# Substitutions in a nanobody against dihydropteroate synthase

Target, bacterial dihydropteroate synthase: MTRTKIMGILNVTPDSFSDGGKYNTVESAVQRAEEMIAEGVDIIDIGGISTRPGYEEITVDEEMQRVIPVVKALTKLDVKLSVDTYRSEVAEAVMDLGVEMINDQWAGIYDERIFDVVAKYHGEIVFDA

Starting nanobody: QVQLVESGGGLVQAGGSLRLSCAASGSTFSDSAVGWYRQAPGKQRELVAAINQSDLTLYADSVKGRFTISRDNAKNTVYLQMNSLKPGDTAVYYCNLKSARRGRFSSYWGQGTQVTVSS

Predicted structure:
Amino acid sequence: MTRTKIMGILNVTPDSFSDGGKYNTVESAVQRAEEMIAEGVDIIDIGGISTRPGYEEITVDEEMQRVIPVVKALTKLDVKLSVDTYRSEVAEAVMDLGVEMINDQWAGIYDERIFDVVAKYHGEIVFDA
Amino acid sequence: QVQLVESGGGLVQAGGSLRLSCAASGSTFSDSAVGWYRQAPGKQRELVAAINQSDLTLYADSVKGRFTISRDNAKNTVYLQMNSLKPGDTAVYYCNLKSARRGRFSSYWGQGTQVTVSS
């Protein structure tokens, strides 16, 4: 019998973190991730893009700037990581760092190359909201 | 067995409107991303519009402001409202259902519906 895994959501968008200039966004992300692990979360899903596509789409570089430092810090924790992205360039970068799962809200419609990336790293791709 | 049936195509004068429908059986749109694609003679199939399970939408630049994708989960149907049609919109329109659940990717296509826009 397979137990249902619990995914915890970690948003690293500007809306999710204070930008007062005194605190590192990575530090608050790590603290939140540690809280999730203590609460019994099995997978932490890291997202750098608002769920509102089309109007305020950030560049690939901007998405990477939000998620890469957090991914690097969280790979040191004993928890499975997922990154919520629909762009193959971001997926490749985070999987190269050790991320095992991509959560693609567009199921490859936005960028079908994401499937080739996930296969290259022998990872998982899911479509969970 | 998943089946997708497109309908609503036809002949229309430039400036006119059509509404395409894509009805699913054997799967549900509530758990899937759905795309409308089109293919004109001699051209590659291109994405026109998409809607994901959270009702977020995206559109090709060529149709923004004229086309609207929507979903009716009770009818298990996705629509493409096409307004201000131009001759360049002439194509076969295809509905595509995609799912990436439990590490398994699935992609299903309908047979297509012809849209012809005359000047």

The site consists largely of target loops bearing Gln105, Trp106, Ile109 and Phe127, together with Phe115 on a helix. The nanobody initially meets it through CDR2, CDR3 and framework residue Leu47.

All structures and substitution effects here come from computation rather than measurement. Numbering is sequential along each chain, not by an antibody convention. From here on, target residues are marked as such, and all others belong to the nanobody. Each trial modifies the incumbent, the best design so far.

## Trial 1: Ala100Leu + Arg101His

The binder is changed by Ala100Leu + Arg101His, with no net effect on predicted binding. In CDR3, Ala100 rests against target Phe127, and the longer leucine also reaches target Val126, to no evident benefit. Neither residue at 101 makes a lasting contact. The starting design remains the incumbent.

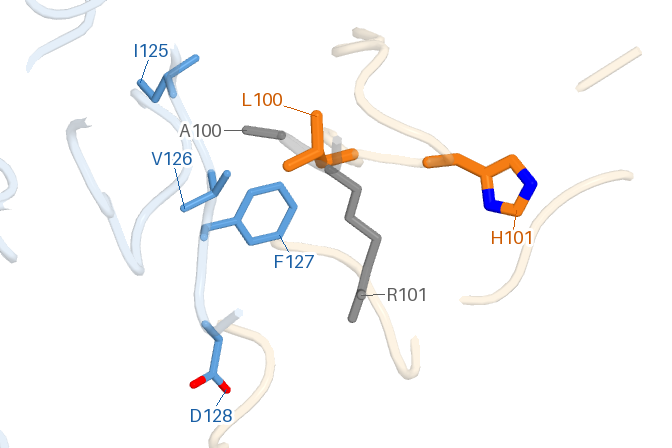
Ala100Leu + Arg101His near target Val126 and Phe127, with old side chains gray, new ones orange and target residues blue. The close-ups each come from a single predicted structure, whose polar contacts are dashed; the discussion ignores those that don't recur across predictions.

## Trial 2: Gln53Val + Ser99Thr

Set against the incumbent, Gln53Val + Ser99Thr is superior in predicted binding. Gln53 in CDR2 only grazes the target, whereas valine nestles against target Gln105, Phe127 and Ala129 and forms a main-chain hydrogen bond with that glutamine. Ser54 gains a hydrogen bond to it too, while Thr99 merely brushes target Phe127. A compact nonpolar side chain plausibly seats CDR2 better, though neither substitution is tested alone. Both carry forward.

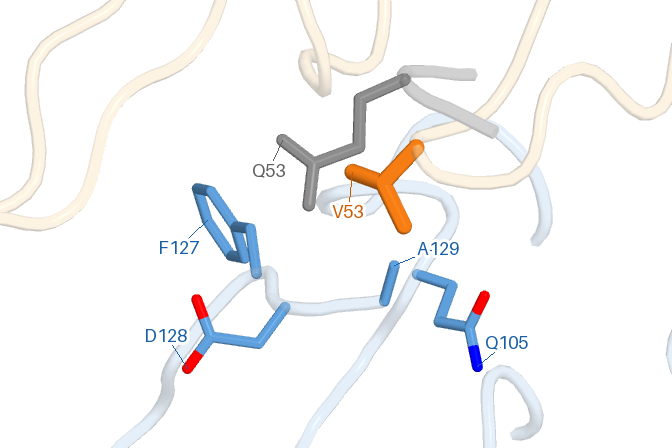
Gln53Val beside target Gln105, Phe127 and Ala129.

## Trial 3: Asn52Asp + Phe105Gly

Incorporating Asn52Asp + Phe105Gly is expected to reduce affinity sharply. In the incumbent, Asn52 lies against target Gln105 and Trp106, and Phe105 of CDR3 meets target Phe115 and Phe127. The variant cannot be placed reliably, so its contacts are unknown. A new charge or the loss of an aromatic ring could be responsible. The incumbent stands.

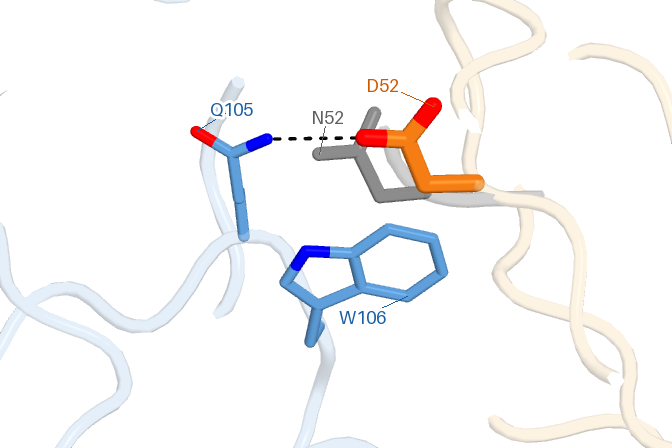
Asn52Asp beside target Gln105 and Trp106.

## Trial 4: Leu58Val + Lys98Thr

For this binder, Leu58Val + Lys98Thr greatly hinders predicted binding. Leu58 in CDR2 touches target Trp106, and Lys98 in CDR3 stretches to target Ala107 and Phe115. Both replacements are shorter and branched near the backbone, so they may fall short of these partners, but no dependable complex emerges to show it. Neither is kept.

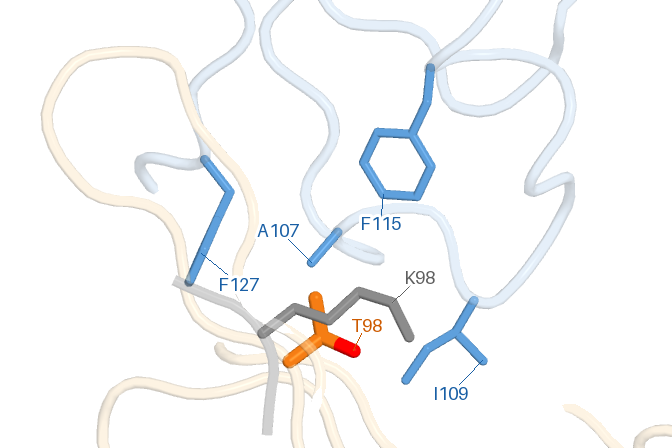
Lys98Thr with target Ala107, Ile109, Phe115 and Phe127.

## Trial 5: Val53Ile + Leu56Glu

What Val53Ile + Leu56Glu does is reduce predicted binding. Isoleucine keeps valine's neighbors and adds target Asp128, but the main-chain hydrogen bond to target Gln105 disappears. Glu56 still meets target Thr51 and Trp106, now offering a carboxylate where leucine offered hydrocarbon. Either change could account for the decline, and the pair is discarded.

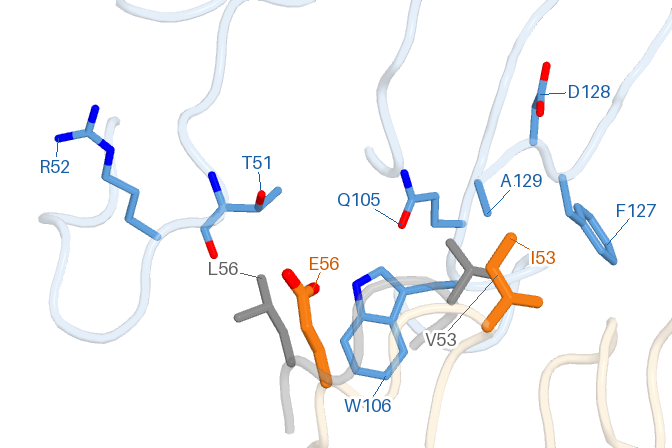
Val53Ile + Leu56Glu among target Thr51, Gln105, Trp106 and Phe127.

## Trial 6: Asn52Glu + Ala100Glu

The binder is changed by Asn52Glu + Ala100Glu, and predicted binding is impaired. Glu52 retains target Trp106 but loses target Gln105, while Glu100 adds target Val126 to the contact with target Phe127. Both charges sit against largely nonpolar groups, probably shedding water without compensation. The incumbent is retained.

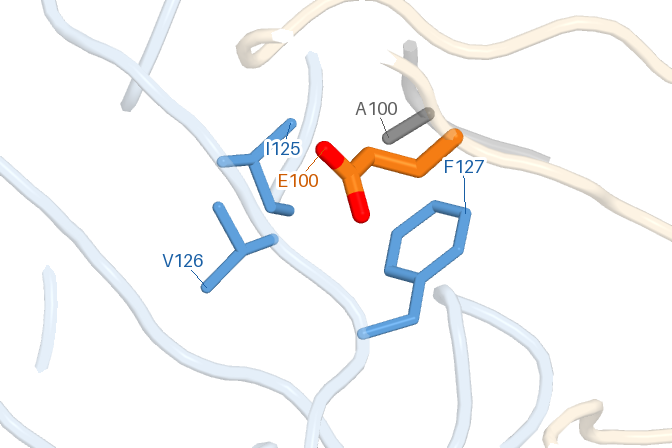
Ala100Glu beside target Ile125, Val126 and Phe127.

## Trial 7: Asn52Gln + Val53Pro + Thr99Ser

Against the incumbent, Asn52Gln + Val53Pro + Thr99Ser is far inferior in modelled binding. Gln52 keeps asparagine's partners, but Pro53 touches only target Phe127, and Ser99 loses threonine's light contact. The hydrogen bonds from positions 53 and 54 to target Gln105 both vanish. Proline lacks an amide hydrogen and restricts the backbone, which may explain this. Ala33 newly meets target Phe127 and Phe105 reaches target Ala107, yet the variant is set aside.

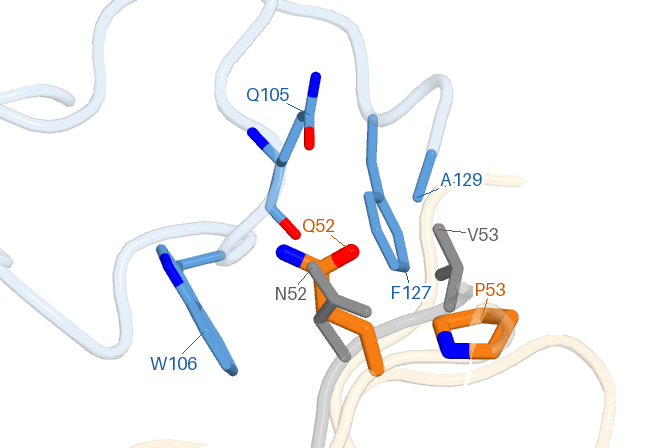
Val53Pro + Asn52Gln near target Gln105, Trp106 and Phe127, with the old binder superimposed on the new pose.

## Trial 8: Ala33Trp + Ala50Glu

Incorporating Ala33Trp + Ala50Glu is predicted to lower affinity severely. Ala33 in CDR1 and Ala50 in CDR2 both touch target Trp106, and Ala50 also meets target Ile109. The variant has no trustworthy docked structure. Where a methyl group already reaches the target, there is probably little room for an indole or a carboxylate. Both alanines stay.

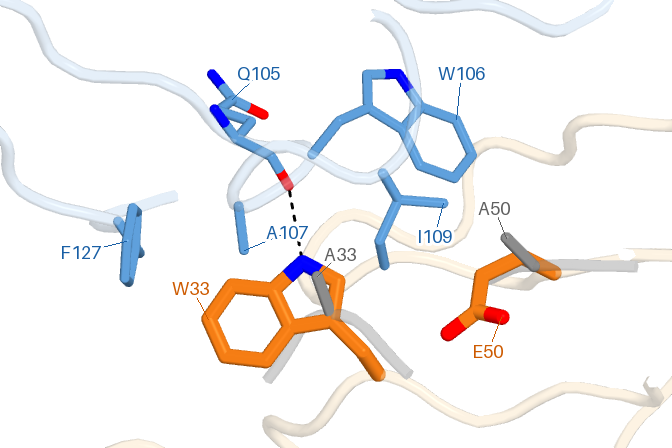
Ala33Trp + Ala50Glu facing target Trp106 and Ile109.

## Trial 9: Leu58Lys + Phe105Pro

For this binder, Leu58Lys + Phe105Pro helps predicted binding. Lys58 preserves the contact with target Trp106 and extends to target Tyr110, its methylene chain being well suited to aromatic surfaces. Pro105 keeps target Phe115 and exchanges target Phe127 for target Ile125. Proline may also stiffen CDR3 while remaining nonpolar. The individual contributions are unresolved, and the pair enters the incumbent.

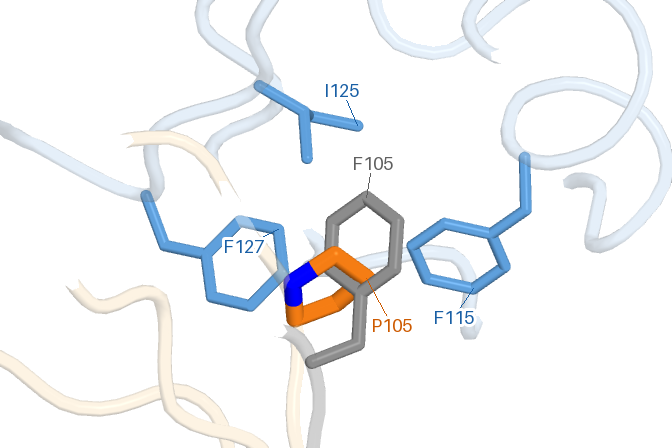
Phe105Pro with target Phe115, Ile125 and Phe127.

## Trial 10: Val34Thr + Lys98Tyr

What Val34Thr + Lys98Tyr does is weaken predicted binding. Position 34 in CDR1 only skims target Ile109 with either side chain. Tyr98 keeps target Phe115 and gains target Ile109 and Phe127, but gives up target Ala107. Meanwhile, Gly103 loses a main-chain hydrogen bond to target Ile125, suggesting that the bulky ring disturbs CDR3. The incumbent is unchanged.

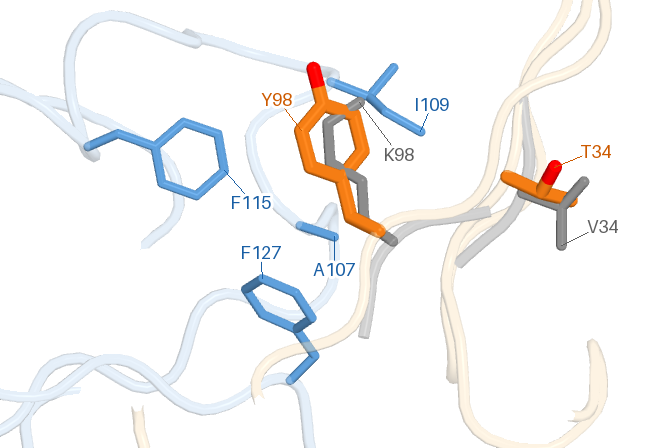
Lys98Tyr + Val34Thr near target Ala107, Ile109, Phe115 and Phe127.

## Trial 11: Ile51Leu + Thr99Val + Ala100Ser

The binder is changed by Ile51Leu + Thr99Val + Ala100Ser, and predicted binding is enhanced. Positions 51 and 99 remain marginal, grazing target Trp106 and Phe127 respectively. Ser100 keeps alanine's contact with target Phe127 and adds a hydrogen bond to the backbone of target Ile125. A small hydroxyl side chain suits an accessible strand backbone, making this a plausible, though unproven, source of the gain. All three carry forward.

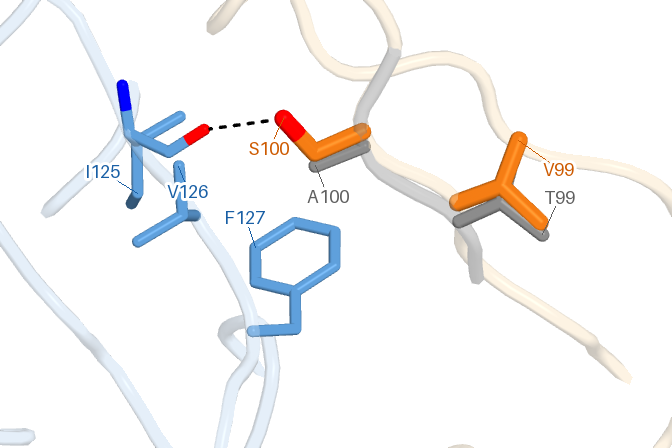
Ala100Ser + Thr99Val beside target Ile125, Val126 and Phe127.

## Trial 12: Ala33Leu + Lys98Tyr

Compared with the incumbent, Ala33Leu + Lys98Tyr is far inferior in predicted binding. Leu33 keeps target Trp106 and adds target Ile109, while Tyr98 trades target Ala107, Phe115 and Phe127 for target Ile109 alone. The nanobody shifts, apparently displaced by the added bulk. Arg102 reaches target Val126, but Ala50 leaves target Ile109, and Val53 loses both its hydrogen bond and its contact with target Phe127. Neither substitution is adopted.

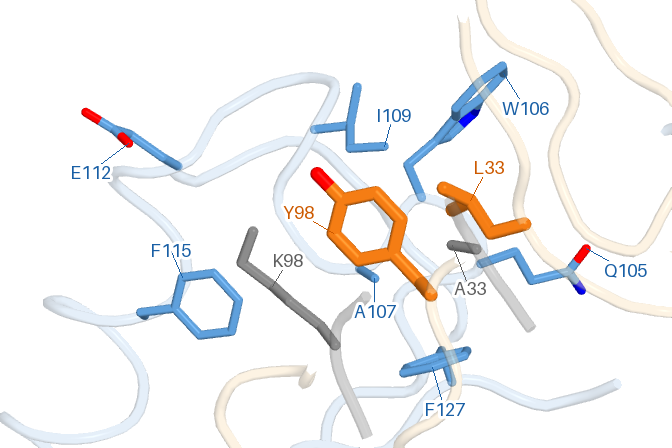
Ala33Leu + Lys98Tyr among target Trp106, Ala107, Ile109 and Phe115.

## Trial 13: Ala50Arg + Asn52Arg

Incorporating Ala50Arg + Asn52Arg is expected to cut affinity drastically. Ala50 sits against target Ile109 and Asn52 against target Trp106. Two long, charged side chains probably overcrowd this hydrophobic patch, although the variant's placement is too uncertain to confirm it. The incumbent holds.

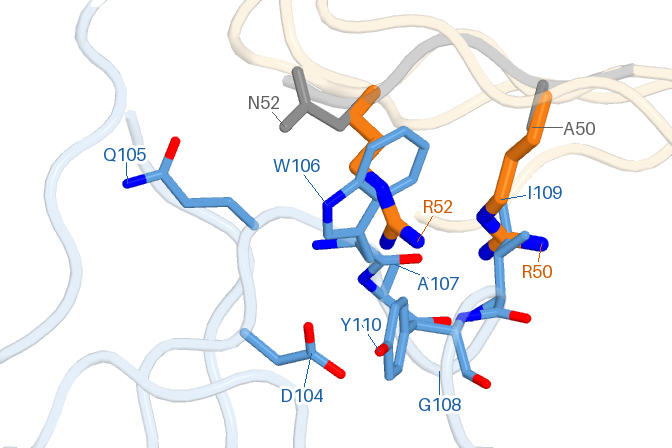
Asn52Arg + Ala50Arg near target Gln105, Trp106 and Ile109, with the variant superimposed on the earlier design's pose.

## Trial 14: Asn52Ile + Pro105Glu

For this binder, Asn52Ile + Pro105Glu strongly hinders modelled binding. Ile52 touches target Gln105 as well as target Trp106, but Val53 loses its hydrogen bond and packing with that glutamine, and Ala33 parts from the tryptophan. Glu105 loses target Ile125 and leaves a charge beside target Phe115. Both loops seem to fit less well, and the pair is dropped.

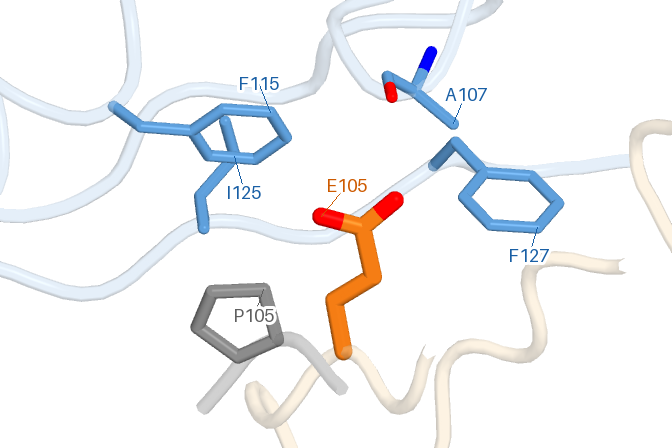
Pro105Glu with target Phe115, Ile125 and Phe127.

## Trial 15: Asp31Asn + Asn52Glu

What Asp31Asn + Asn52Glu does is lower predicted affinity. Position 31 in CDR1 stays at the fringe of target Phe127. Glu52 still meets target Trp106, but Leu56 loses that contact and Ser54 loses its hydrogen bond to target Gln105. The losses cluster in CDR2, suggesting that glutamate unsettles the loop. The incumbent remains.

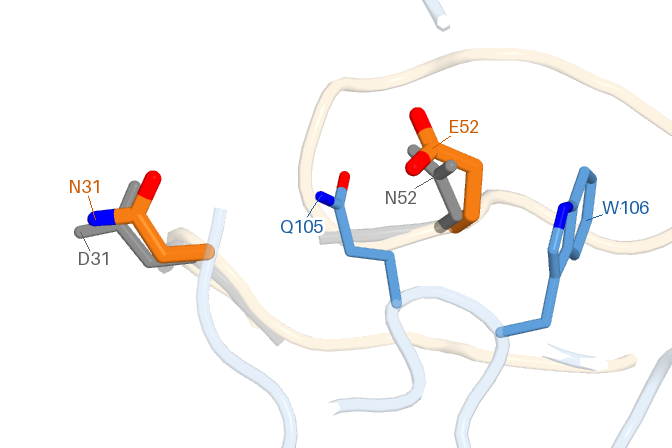
Asn52Glu + Asp31Asn, shown with target Gln105 and Trp106.

## Trial 16: Lys98Arg + Val99Ser + Ser100Val

The binder is changed by Lys98Arg + Val99Ser + Ser100Val, and predicted binding is heavily impaired. Arg98 gains a salt bridge with target Glu112, a hydrogen bond to the backbone of target Ala107 and contact with target Ile109, but abandons target Phe115 and Phe127. Ser99 makes no persistent contact, and Val100 still touches target Phe127 but loses serine's hydrogen bond. Asn52 regains target Gln105. The new interactions apparently cannot repay these losses, so none of the three is kept.

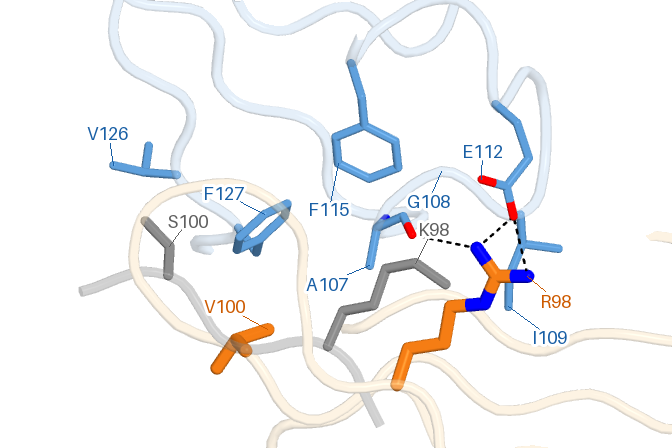
Lys98Arg + Ser100Val with target Ala107, Glu112, Phe115 and Phe127.

## Trial 17: Val99Phe + Arg104Gln

Set against the incumbent, Val99Phe + Arg104Gln is essentially indistinguishable in predicted binding. Phe99, like valine, only brushes target Phe127. Gln104 grazes target Ile125, as arginine does, and also target Gly123. Lys98 exchanges target Phe115 for target Ile109, and Ala33 loses target Trp106. Both substituted positions appear peripheral, and the incumbent stays.

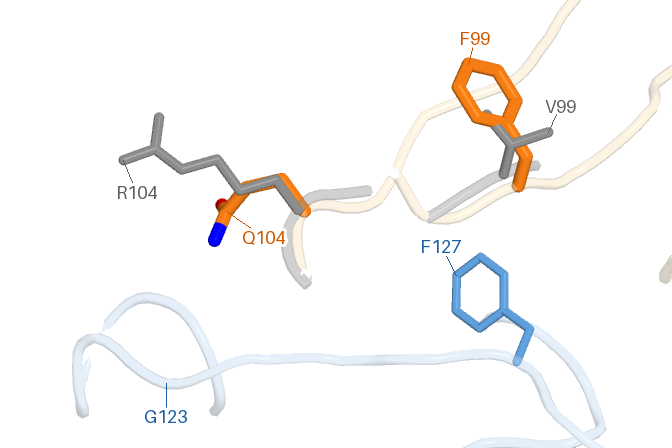
Arg104Gln + Val99Phe near target Gly123 and Phe127.

## The resulting design

The best design is that of trial 11, carrying Ile51Leu + Gln53Val + Leu58Lys + Ser99Val + Ala100Ser + Phe105Pro. Its predicted binding far exceeds that of the start, and its interface is modelled with confidence.

Final sequence: QVQLVESGGGLVQAGGSLRLSCAASGSTFSDSAVGWYRQAPGKQRELVAALNVSDLTKYADSVKGRFTISRDNAKNTVYLQMNSLKPGDTAVYYCNLKVSRRGRPSSYWGQGTQVTVSS

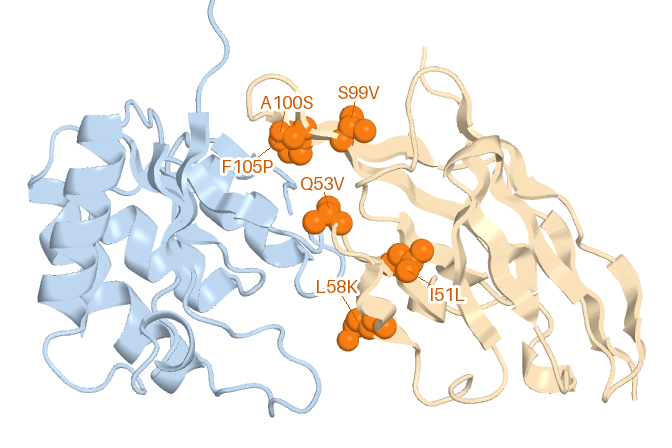
The whole final complex, with the target pale blue, the binder pale orange and side chains that differ from the start as orange spheres.

## What the target asks of a binder

The predictions favor close nonpolar packing held in register by hydrogen bonds. Around target Trp106 and Ile109, they favor small alanines at 33 and 50, asparagine at 52, and the hydrocarbon portions of Leu47, Leu56 and Lys58. Compact Val53 and the adjacent Ser54 secure target Gln105.

In CDR3, the preferred arrangement has slender Lys98 spanning target Ala107, Phe115 and Phe127, with nonpolar Pro105 against target Phe115 and Ile125. Ser100 and Gly103 form hydrogen bonds with the backbone of target Ile125. Positions 101 and 104 appear more tolerant, as does 99 for nonpolar residues.

The predictions disfavor bulk at 33 and 50, acidic side chains against the hydrophobic surface, and changes that break the hydrogen bonds to target Gln105 or Ile125. Every variant replacing Asn52 or Lys98 also fares worse, even one that gains a salt bridge. Because substitutions always come in groups, these preferences for individual positions remain inferences.